Changing an antibody Fv against a DUF504 protein

The binder covers a mixed surface of short helices, strands and loops, including stretches near both ends of the target chain. The target is a DUF504 domain-containing protein from a Euryarchaeota archaeon. All structures and binding outcomes here are computed, and none comes from an assay.

Target sequence: MGEPLFPRDVLNRIKWTSGSSLTRAQVVILHRGAPGDRKKIPGSQIISVGHLFFETTEATIPLHRILEIWYDGKLLFDRGSVRNKESD

Starting Fv: VH: QVQLQQSGSELVRPGASVKLSCKASGYTFTNYSIHWVKQRPGQGLEWIGTINPRDGGTYYDEKFKNKATLTVDTSSSTAFMQLSSLTSEDSAVYFCTRVDRETYPWYGFQYWGQGTLVTVSA VL: QAVVTQESALTTSPGETVTLTCRSSTGAVDDFHSPNWVQEKPDHFFTGLIGDTDNRVPGVPARFSGSLIGHKAALTITGAQTEDESVYFCALRYKNSMVFGGGTKLTVL

Folding the sequences together gives this model.
């Protein structure tokens, strides 16, 4: 079993893997006030992926807001795949 | 039990450097960021910067990018902050604090060290 | 640089509800500022209370809650206790940086 996957790692893997592109990804974020408290961010809107946030054409969004990452219709990340409270 | 144990107080002269330590225990060191915070007497808190122990990546507040250097030693689960070219304005209590990186729920500045007093005196 | 502003002091009584606020000089506070609340007790004893607007840290009493009210982040203590007498700091995220407010001294009489 390898290291835990974090949202930043998944986004960077898509960005830097030959034959992949963020334009084929969709990121679902926690967004209080939206329907279901969720907002879909097309990967084509992502300008950069930093250490604490990612930047889109419309906003600067903290990385911890990412709930799911989809690529070509396949789920690559969800909140259940990262555990920072396992000692509890 | 999550614990951050900071090094003892420092009395130093202007112009010198000091290296403060923050030893972590009770959790997986590389899964969380360490942030550093300054508190001067009678004043509030100033955020200094962050280090990600997984890759050593750092980010500093603009006021501290030429003052503080953050490093980690993962084999000892210890974070360090070096303060350089010390002046009286650097006299303060310095805290390390553990912060979630990218996970949810994000609890922010959840666990704090006890603080290290640095006194810069001629 | 953004300035984060809190009430300097507030006074309440046991059993009362009190709300502390956290304002940004750059405009309305929203979820992307990831508002944090920390408590400082005597001798520099800091503990986290609330992260990311409303995530109560495990072990923090349920009387503490976080929210966004009137373009500000808010910490509400519902049914204040004498042990809640403390200094409370908020922090807001601006891209990769965090900025703390000046702190609110809460007195419970």
């Amino acid at each position: 079993m390898g290291e835990p996957l974090f949202p930043r790692d998944v986004l960077n893997r898509i960005k830097w893997t030959s034959g992949s592109s963020l334009t084929r990804a969709q990121v679902v974020i926690l967004h209080r006030g939206a329907p279901g408290d969720r907002k879909k961010i097309p990967g084509s809107q992502i300008i950069s992926v930093g250490h604490l946030f990612f930047e889109t054409t419309e906003a600067t969004i903290p990385l911890h807001r990412i709930l799911e990452i989809w690529y070509d219709g396949k789920l690559l990340f969800d909140r259940g795949s990262v555990r920072n409270k396992e000692s509890d | 039990q999550v614990q951050l144990q900071q090094s003892g107080s420092e009395l130093v002269r202007p112009g010198a450097s000091v290296k403060l330590s923050c030893k972590a225990s009770g959790y997986t060191f590389t899964n969380y960021s360490i942030h550093w915070v300054k508190q001067r007497p009678g004043q509030g808190l100033e955020w200094i910067g962050t280090i990600n122990p997984r890759d050593g990546g750092t980010y500093y507040d603009e006021k501290f990018k030429n003052k503080a250097t953050l490093t980690v030693d993962t084999s000892s689960s210890t974070a360090f902050m070096q303060l350089s070219s010390l002046t009286s304005e650097d006299s303060a209590v310095y805290f390390c604090t553990r912060v979630d990186r990218e996970t949810y729920p994000w609890y922010g500045f959840q666990y704090w060290g006890q603080g290290t007093l640095v006194t810069v005196s001629a | 640089q953004a300035v984060v502003t809190q009430e300097s002091a507030l006074t309440t009584s046991p059993g009362e509800t009190v709300t502390l606020t956290c304002r940004s000089s750059t405009g309305a506070v929203d979820d992307f500022h990831s508002p944090n609340w920390v408590q400082e007790k005597p001798d520099h004893f800091f503990t986290g209370l609330i992260g990311d607007t409303d995530n109560r840290v495990p072990g923090v009493p349920a009387r503490f809650s976080g929210s966004l009210i009137g373009h500000k982040a808010a910490l509400t203590i519902t049914g204040a206790q004498t042990e809640d007498e403390s200094v409370y700091f908020c922090a807001l995220r601006y891209k990769n940086s965090m900025v703390f407010g000046g702190g609110t001294k809460l007195t419970v009489l």

Numbering runs sequentially along each chain, without an antibody numbering scheme. Binder residues are marked heavy-chain or light-chain. Each trial is compared with the parent sequence, the best design up to that point.

Trial 1. Problem: Does light-chain D54E, in CDR-L2, reduce the predicted affinity for the target? Solution: No, it raises it. Aspartate forms a salt bridge with the target's Arg32, and glutamate keeps that bridge while also packing against the arginine. The extra methylene probably gives the acid a more comfortable reach to this loop residue. The change enters the parent sequence.

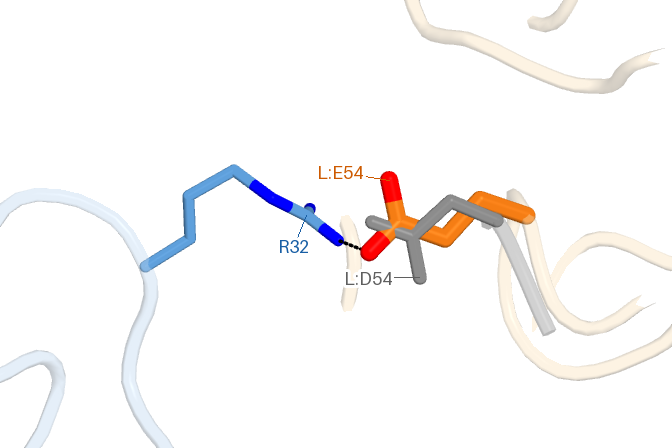
Light-chain D54E beside target Arg32, with the old side chain gray, the new one orange and target residues blue. Each close-up shows one of several predicted models, with close polar atoms joined by dashes; some don't hold up in repeat predictions, and the text doesn't count them.

Trial 2. Problem: Does heavy-chain T28D, in CDR-H1, weaken or strengthen the modelled grip? Solution: It strengthens it. Threonine hydrogen-bonds to the target's Glu86, whereas aspartate makes no lasting contact, so any benefit seems indirect. Heavy-chain Arg98 gains a salt bridge to Glu86, and heavy-chain Asp100 trades its bridge to target Lys85 for a hydrogen bond to Asn84. The change is kept.

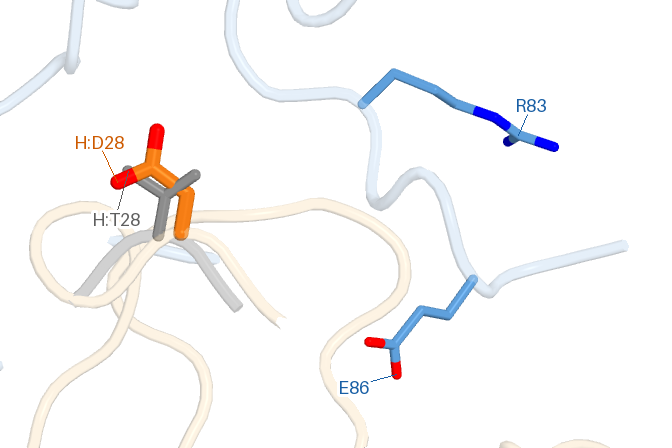
Heavy-chain T28D with target Arg83 and Glu86.

Trial 3. Problem: Should we expect light-chain E54D to boost binding? Solution: No, expect a steep decline. Returning to aspartate preserves the salt bridge to target Arg32 but gives up the packing, and the heavy chain loses bonds to target Val82, Asn84 and Glu86. Since the charge is the same, length appears to matter here. The parent sequence stands.

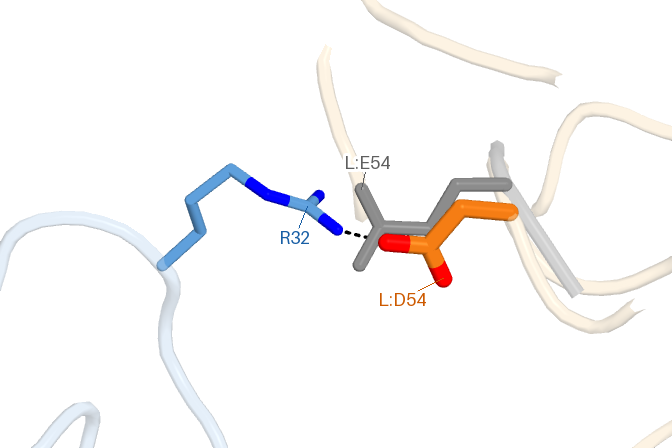
Light-chain E54D with target Arg32.

Trial 4. Problem: Does heavy-chain D100Y+T103D, in CDR-H3, reduce the computed affinity? Solution: Yes, sharply. In the parent sequence, heavy-chain Asp100 hydrogen-bonds to target Asn84, and heavy-chain Thr103 rests against target Val82 and Asn84. The variant cannot be placed reliably, so its contacts are unknown. A bulky ring or a charge beside valine could be responsible, but the pair cannot be separated. Neither is kept.

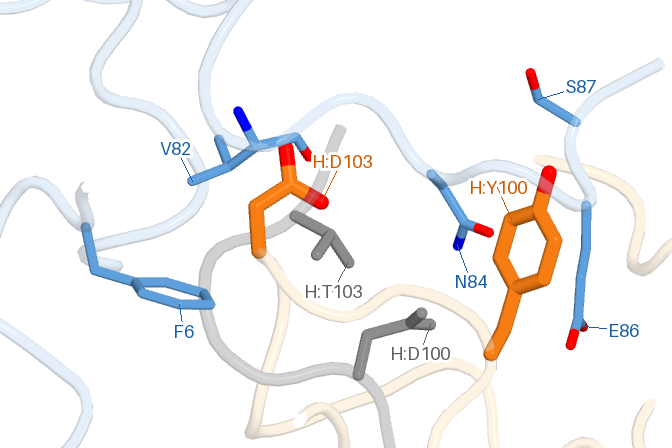
Heavy-chain D100Y+T103D, laid onto the earlier design's pose, with target Phe6, Val82, Asn84, Glu86 and Ser87.

Trial 5. Problem: Does heavy-chain Y104L + light-chain E54D loosen or tighten the predicted hold? Solution: It loosens it. The CDR-H3 tyrosine lies against target Leu30 and Arg79, with backbone hydrogen bonds to Val82 and Asn84; leucine meets only His64 and Arg79. The light-chain aspartate again lacks packing on target Arg32. Because E54D alone is already costly, the leucine cannot be blamed. Both are dropped.

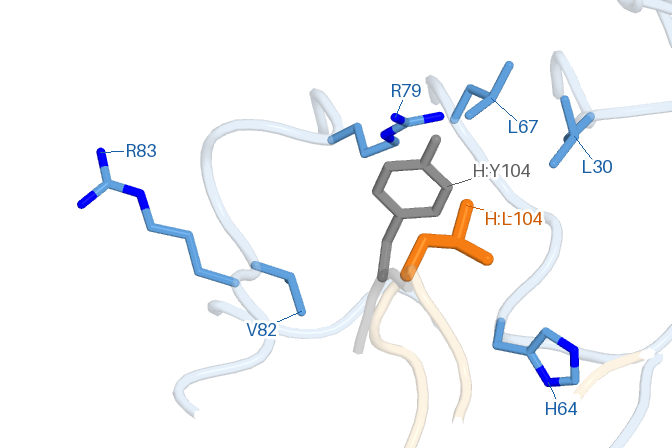
Heavy-chain Y104L with target Leu30, His64, Arg79 and Val82.

Trial 6. Problem: Should we expect better binding from light-chain F32N, in CDR-L1? Solution: No, a decline is predicted. Phenylalanine covers a hydrophobic patch formed by the target's strand residues Ile29, Ala59, Ile61 and Pro62. Asparagine reaches only Pro62, and this smaller, polar side chain probably leaves the patch poorly buried. Phenylalanine stays.

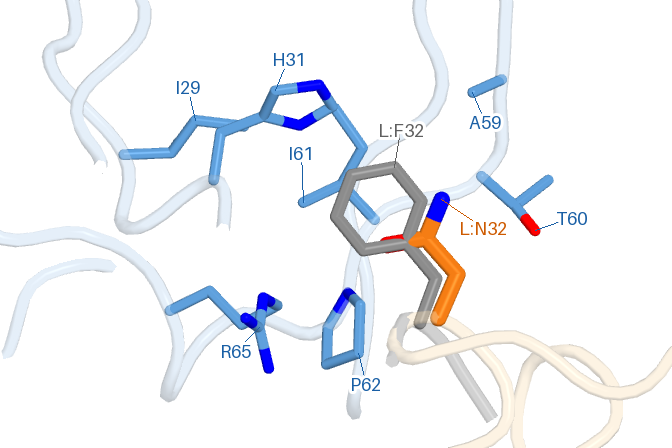
Light-chain F32N with target Ile29, Ala59, Ile61 and Pro62.

Trial 7. Problem: Does heavy-chain R54L, in CDR-H2, lower the modelled affinity? Solution: Yes, it lowers it. Arginine packs on target Glu3, forms salt bridges with Glu3 and Asp9, and hydrogen-bonds to the Pro4 backbone. Leucine merely grazes Asp9. The likely cost is giving up contact with this acidic stretch while supplying almost nothing in its place. The change is dropped.

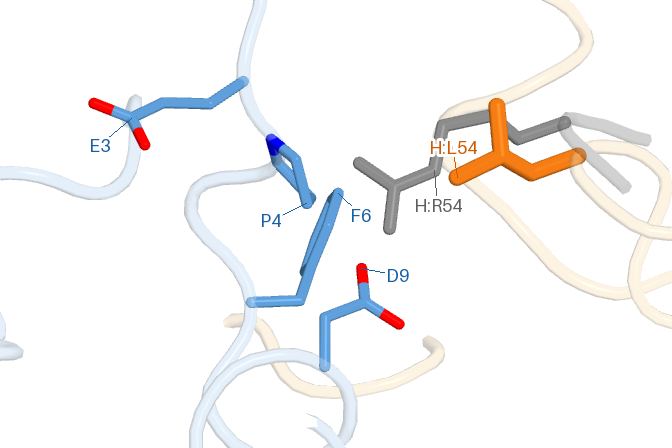
Heavy-chain R54L with target Glu3, Pro4, Phe6 and Asp9.

Trial 8. Problem: Does heavy-chain Y111L, in CDR-H3, weaken or strengthen the computed grip? Solution: It weakens it. Tyrosine only brushes target Glu86, and leucine has no persistent contact, which explains little. Elsewhere, heavy-chain Arg98 loses its bridge to Glu86, and contacts with target Asn84 disappear. The ring may help position the loop, and it is retained.

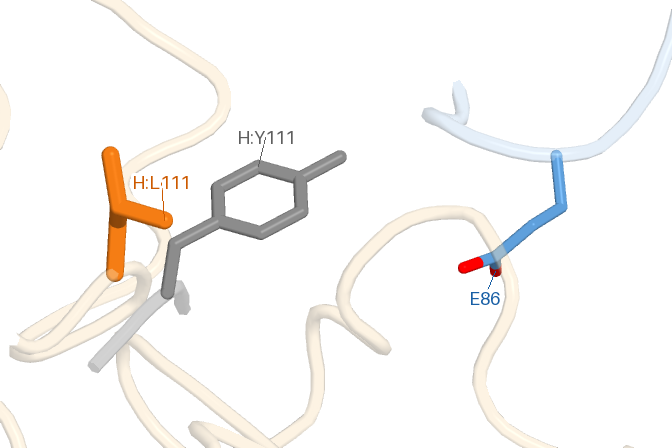
Heavy-chain Y111L with target Glu86.

Trial 9. Problem: Is light-chain T53W, in CDR-L2, expected to boost binding? Solution: No, expect a drop. Threonine hardly meets target Arg32, while tryptophan packs against it, and nearby light-chain residues gain contacts with target His64 and Arg65. These gains do not explain the result, a reminder that more contact need not make a better design. The parent sequence is unchanged.

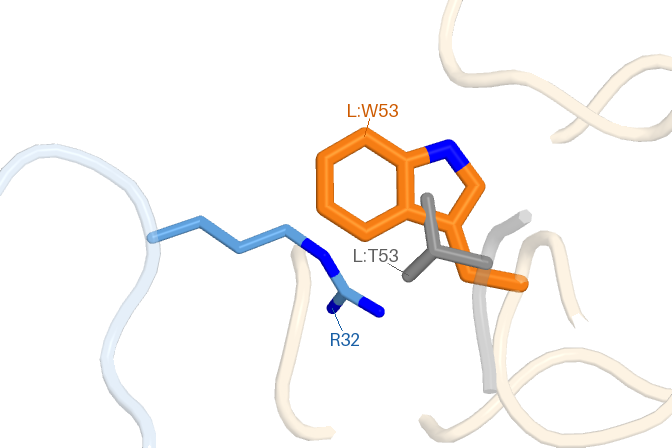
Light-chain T53W with target Arg32.

Trial 10. Problem: Does heavy-chain R54H + light-chain F32W reduce the predicted affinity? Solution: Yes, greatly. Histidine holds none of the arginine's contacts with target Glu3, Pro4 and Asp9. Tryptophan keeps target Ile61 and Pro62 but exchanges Ile29 and Ala59 for His31 and Arg65, and the binder shifts on the target. The larger ring may fit poorly, although either change could drive the loss. Neither is kept.

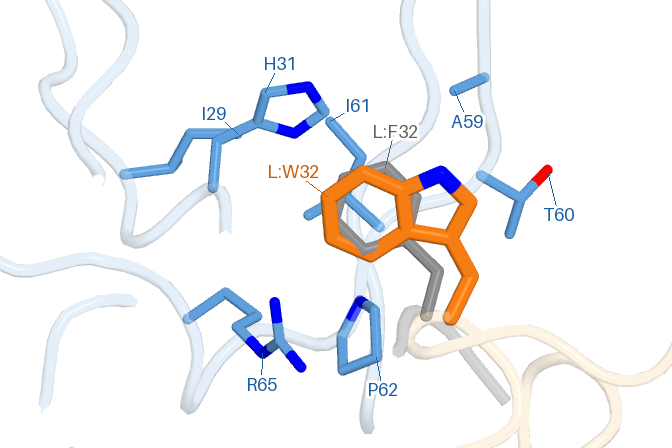
Light-chain F32W with target Ile29, His31, Ala59, Ile61, Pro62 and Arg65.

Trial 11. Problem: Does light-chain N96D, in CDR-L3, loosen or tighten the modelled hold? Solution: It tightens it. Asparagine and aspartate both hydrogen-bond to the backbone of target His51 and Leu52 and pack against His51 and Phe53. Aspartate also meets Gly50. A carboxylate is a strong acceptor for backbone NH groups, which may suit this loop. The change joins the parent sequence.

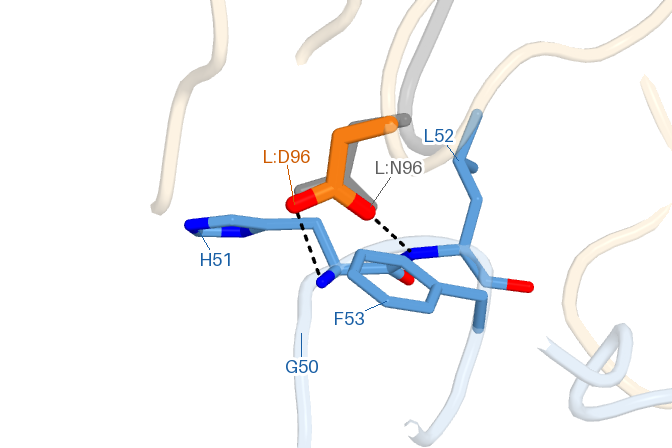
Light-chain N96D with target Gly50, His51, Leu52 and Phe53.

Trial 12. Problem: Should we expect heavy-chain Y104V + light-chain N55S to improve binding? Solution: No, expect essentially no change. Valine keeps the tyrosine's packing on target Arg79 but loses Leu30 and a hydrogen bond to Arg32. In CDR-L2, serine only skims Arg32, as asparagine does. The tyrosine seems dispensable, unless the two changes offset each other. The parent sequence stands.

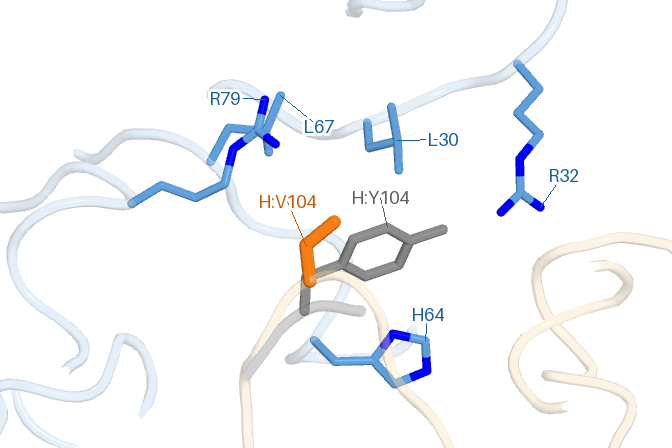
Heavy-chain Y104V with target Leu30, Arg32, His64 and Arg79.

Trial 13. Problem: Does light-chain D52T, in CDR-L2, reduce the computed affinity? Solution: Yes, by a wide margin. Aspartate forms salt bridges with target Arg32 and Arg65 and hydrogen-bonds to His64. Threonine only leans on His64, and the binder changes position. A neutral side chain cannot balance the arginines, so this acid probably anchors the light chain. It stays.

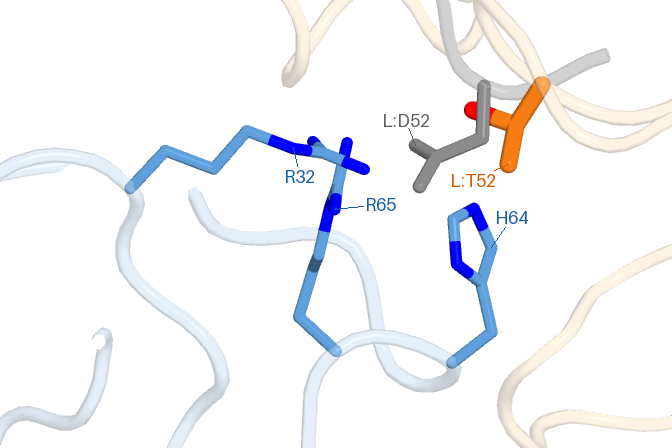
Light-chain D52T with target Arg32, His64 and Arg65.

Trial 14. Problem: Does heavy-chain R101S, in CDR-H3, weaken or strengthen the predicted grip? Solution: Neither, the grip is about the same. Arginine lies against target Phe6, whereas serine makes only glancing contact with Leu52, Leu63 and His64. The light chain gains contacts with target His51 and Leu52, perhaps compensating. The change is not adopted.

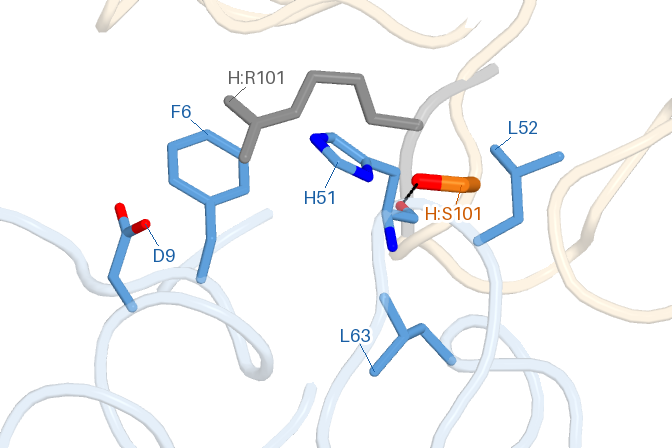
Heavy-chain R101S with target Phe6, Leu52 and Leu63.

Trial 15. Problem: Should we expect a boost in binding from heavy-chain R54Y + light-chain R93Q? Solution: Yes, a boost is predicted. Tyrosine packs on target Glu3, giving up the arginine's salt bridge there and its contacts with Pro4 and Phe6. In CDR-L3, glutamine stays against target Pro62 but hydrogen-bonds to the Leu52 backbone instead of Thr60. Heavy-chain Asp100 and Thr103 also gain bonds to target Lys85. Arginine is evidently not essential at either position, but neither change can take the credit alone. Both enter the parent sequence.

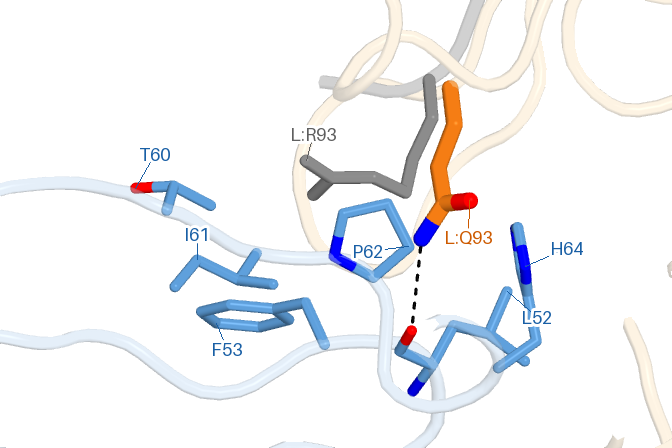
Light-chain R93Q with target Leu52, Thr60 and Pro62.

Trial 16. Problem: Does light-chain D96N lower the modelled affinity? Solution: Yes, it lowers it. Asparagine keeps the hydrogen bonds to the backbone of target His51 and Leu52 but loses Gly50, and heavy-chain Thr103 no longer bonds to target Lys85. This mirrors trial 11 and supports a preference for the charged acceptor. Aspartate stays.

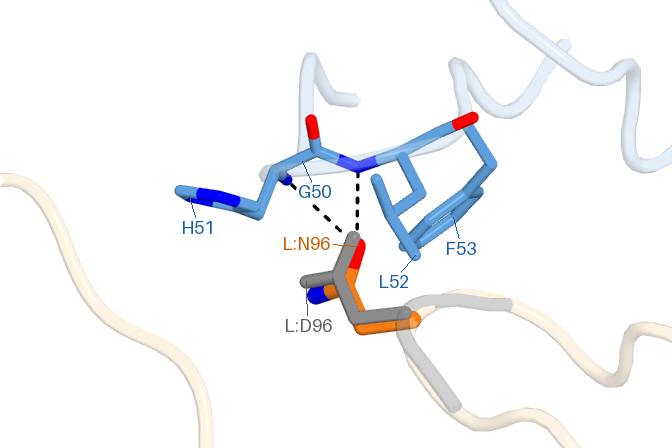
Light-chain D96N with target Gly50, His51, Leu52 and Phe53.

The best design overall comes from trial 15 and carries heavy-chain T28D+R54Y and light-chain D54E+R93Q+N96D. It is predicted to bind far better than the starting Fv, with a confidently modelled interface.

Final Fv: VH: QVQLQQSGSELVRPGASVKLSCKASGYDFTNYSIHWVKQRPGQGLEWIGTINPYDGGTYYDEKFKNKATLTVDTSSSTAFMQLSSLTSEDSAVYFCTRVDRETYPWYGFQYWGQGTLVTVSA VL: QAVVTQESALTTSPGETVTLTCRSSTGAVDDFHSPNWVQEKPDHFFTGLIGDTENRVPGVPARFSGSLIGHKAALTITGAQTEDESVYFCALQYKDSMVFGGGTKLTVL

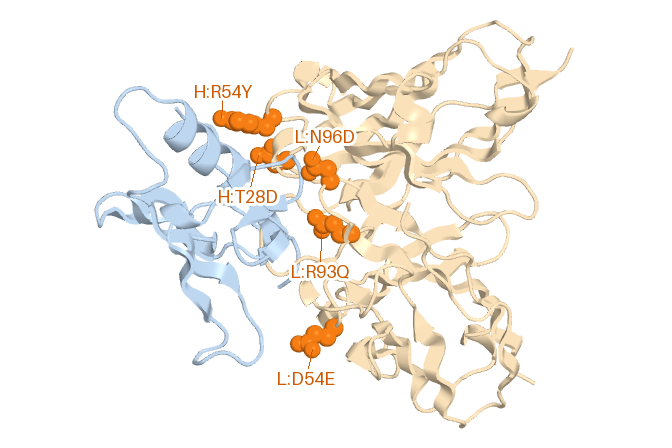
The whole final complex, with the target pale blue, the binder pale orange and side chains that differ from the start as orange spheres.

The predictions favor acids facing the target's Arg32 and Arg65: light-chain Asp52 and the longer Glu54, accompanied by the untested light-chain Asp31. They favor light-chain Phe32 on the hydrophobic patch around target Ile29 and Ile61, and light-chain Asp96 against the backbone of target His51 and Leu52.

On the heavy chain, the favored design uses Arg98, Asp100 and Thr103 for charged and polar bonds to target Lys85 and Glu86. Heavy-chain Asp28 and Tyr111 seem to help indirectly, while heavy-chain positions 101 and 104 look more tolerant. Heavy-chain Tyr54 against target Glu3 and light-chain Gln93 against target Pro62 are supported only as a pair.

In the light chain, the predictions argue against neutralizing Asp52 or Asp96, shortening Glu54, making position 32 small and polar, or placing tryptophan at 53. In the heavy chain, they argue against leucine at 54 or 111 and against D100Y+T103D. Both combinations that include a change at heavy-chain 54 leave its individual role uncertain, but the predictions favor keeping that side chain in contact with the target.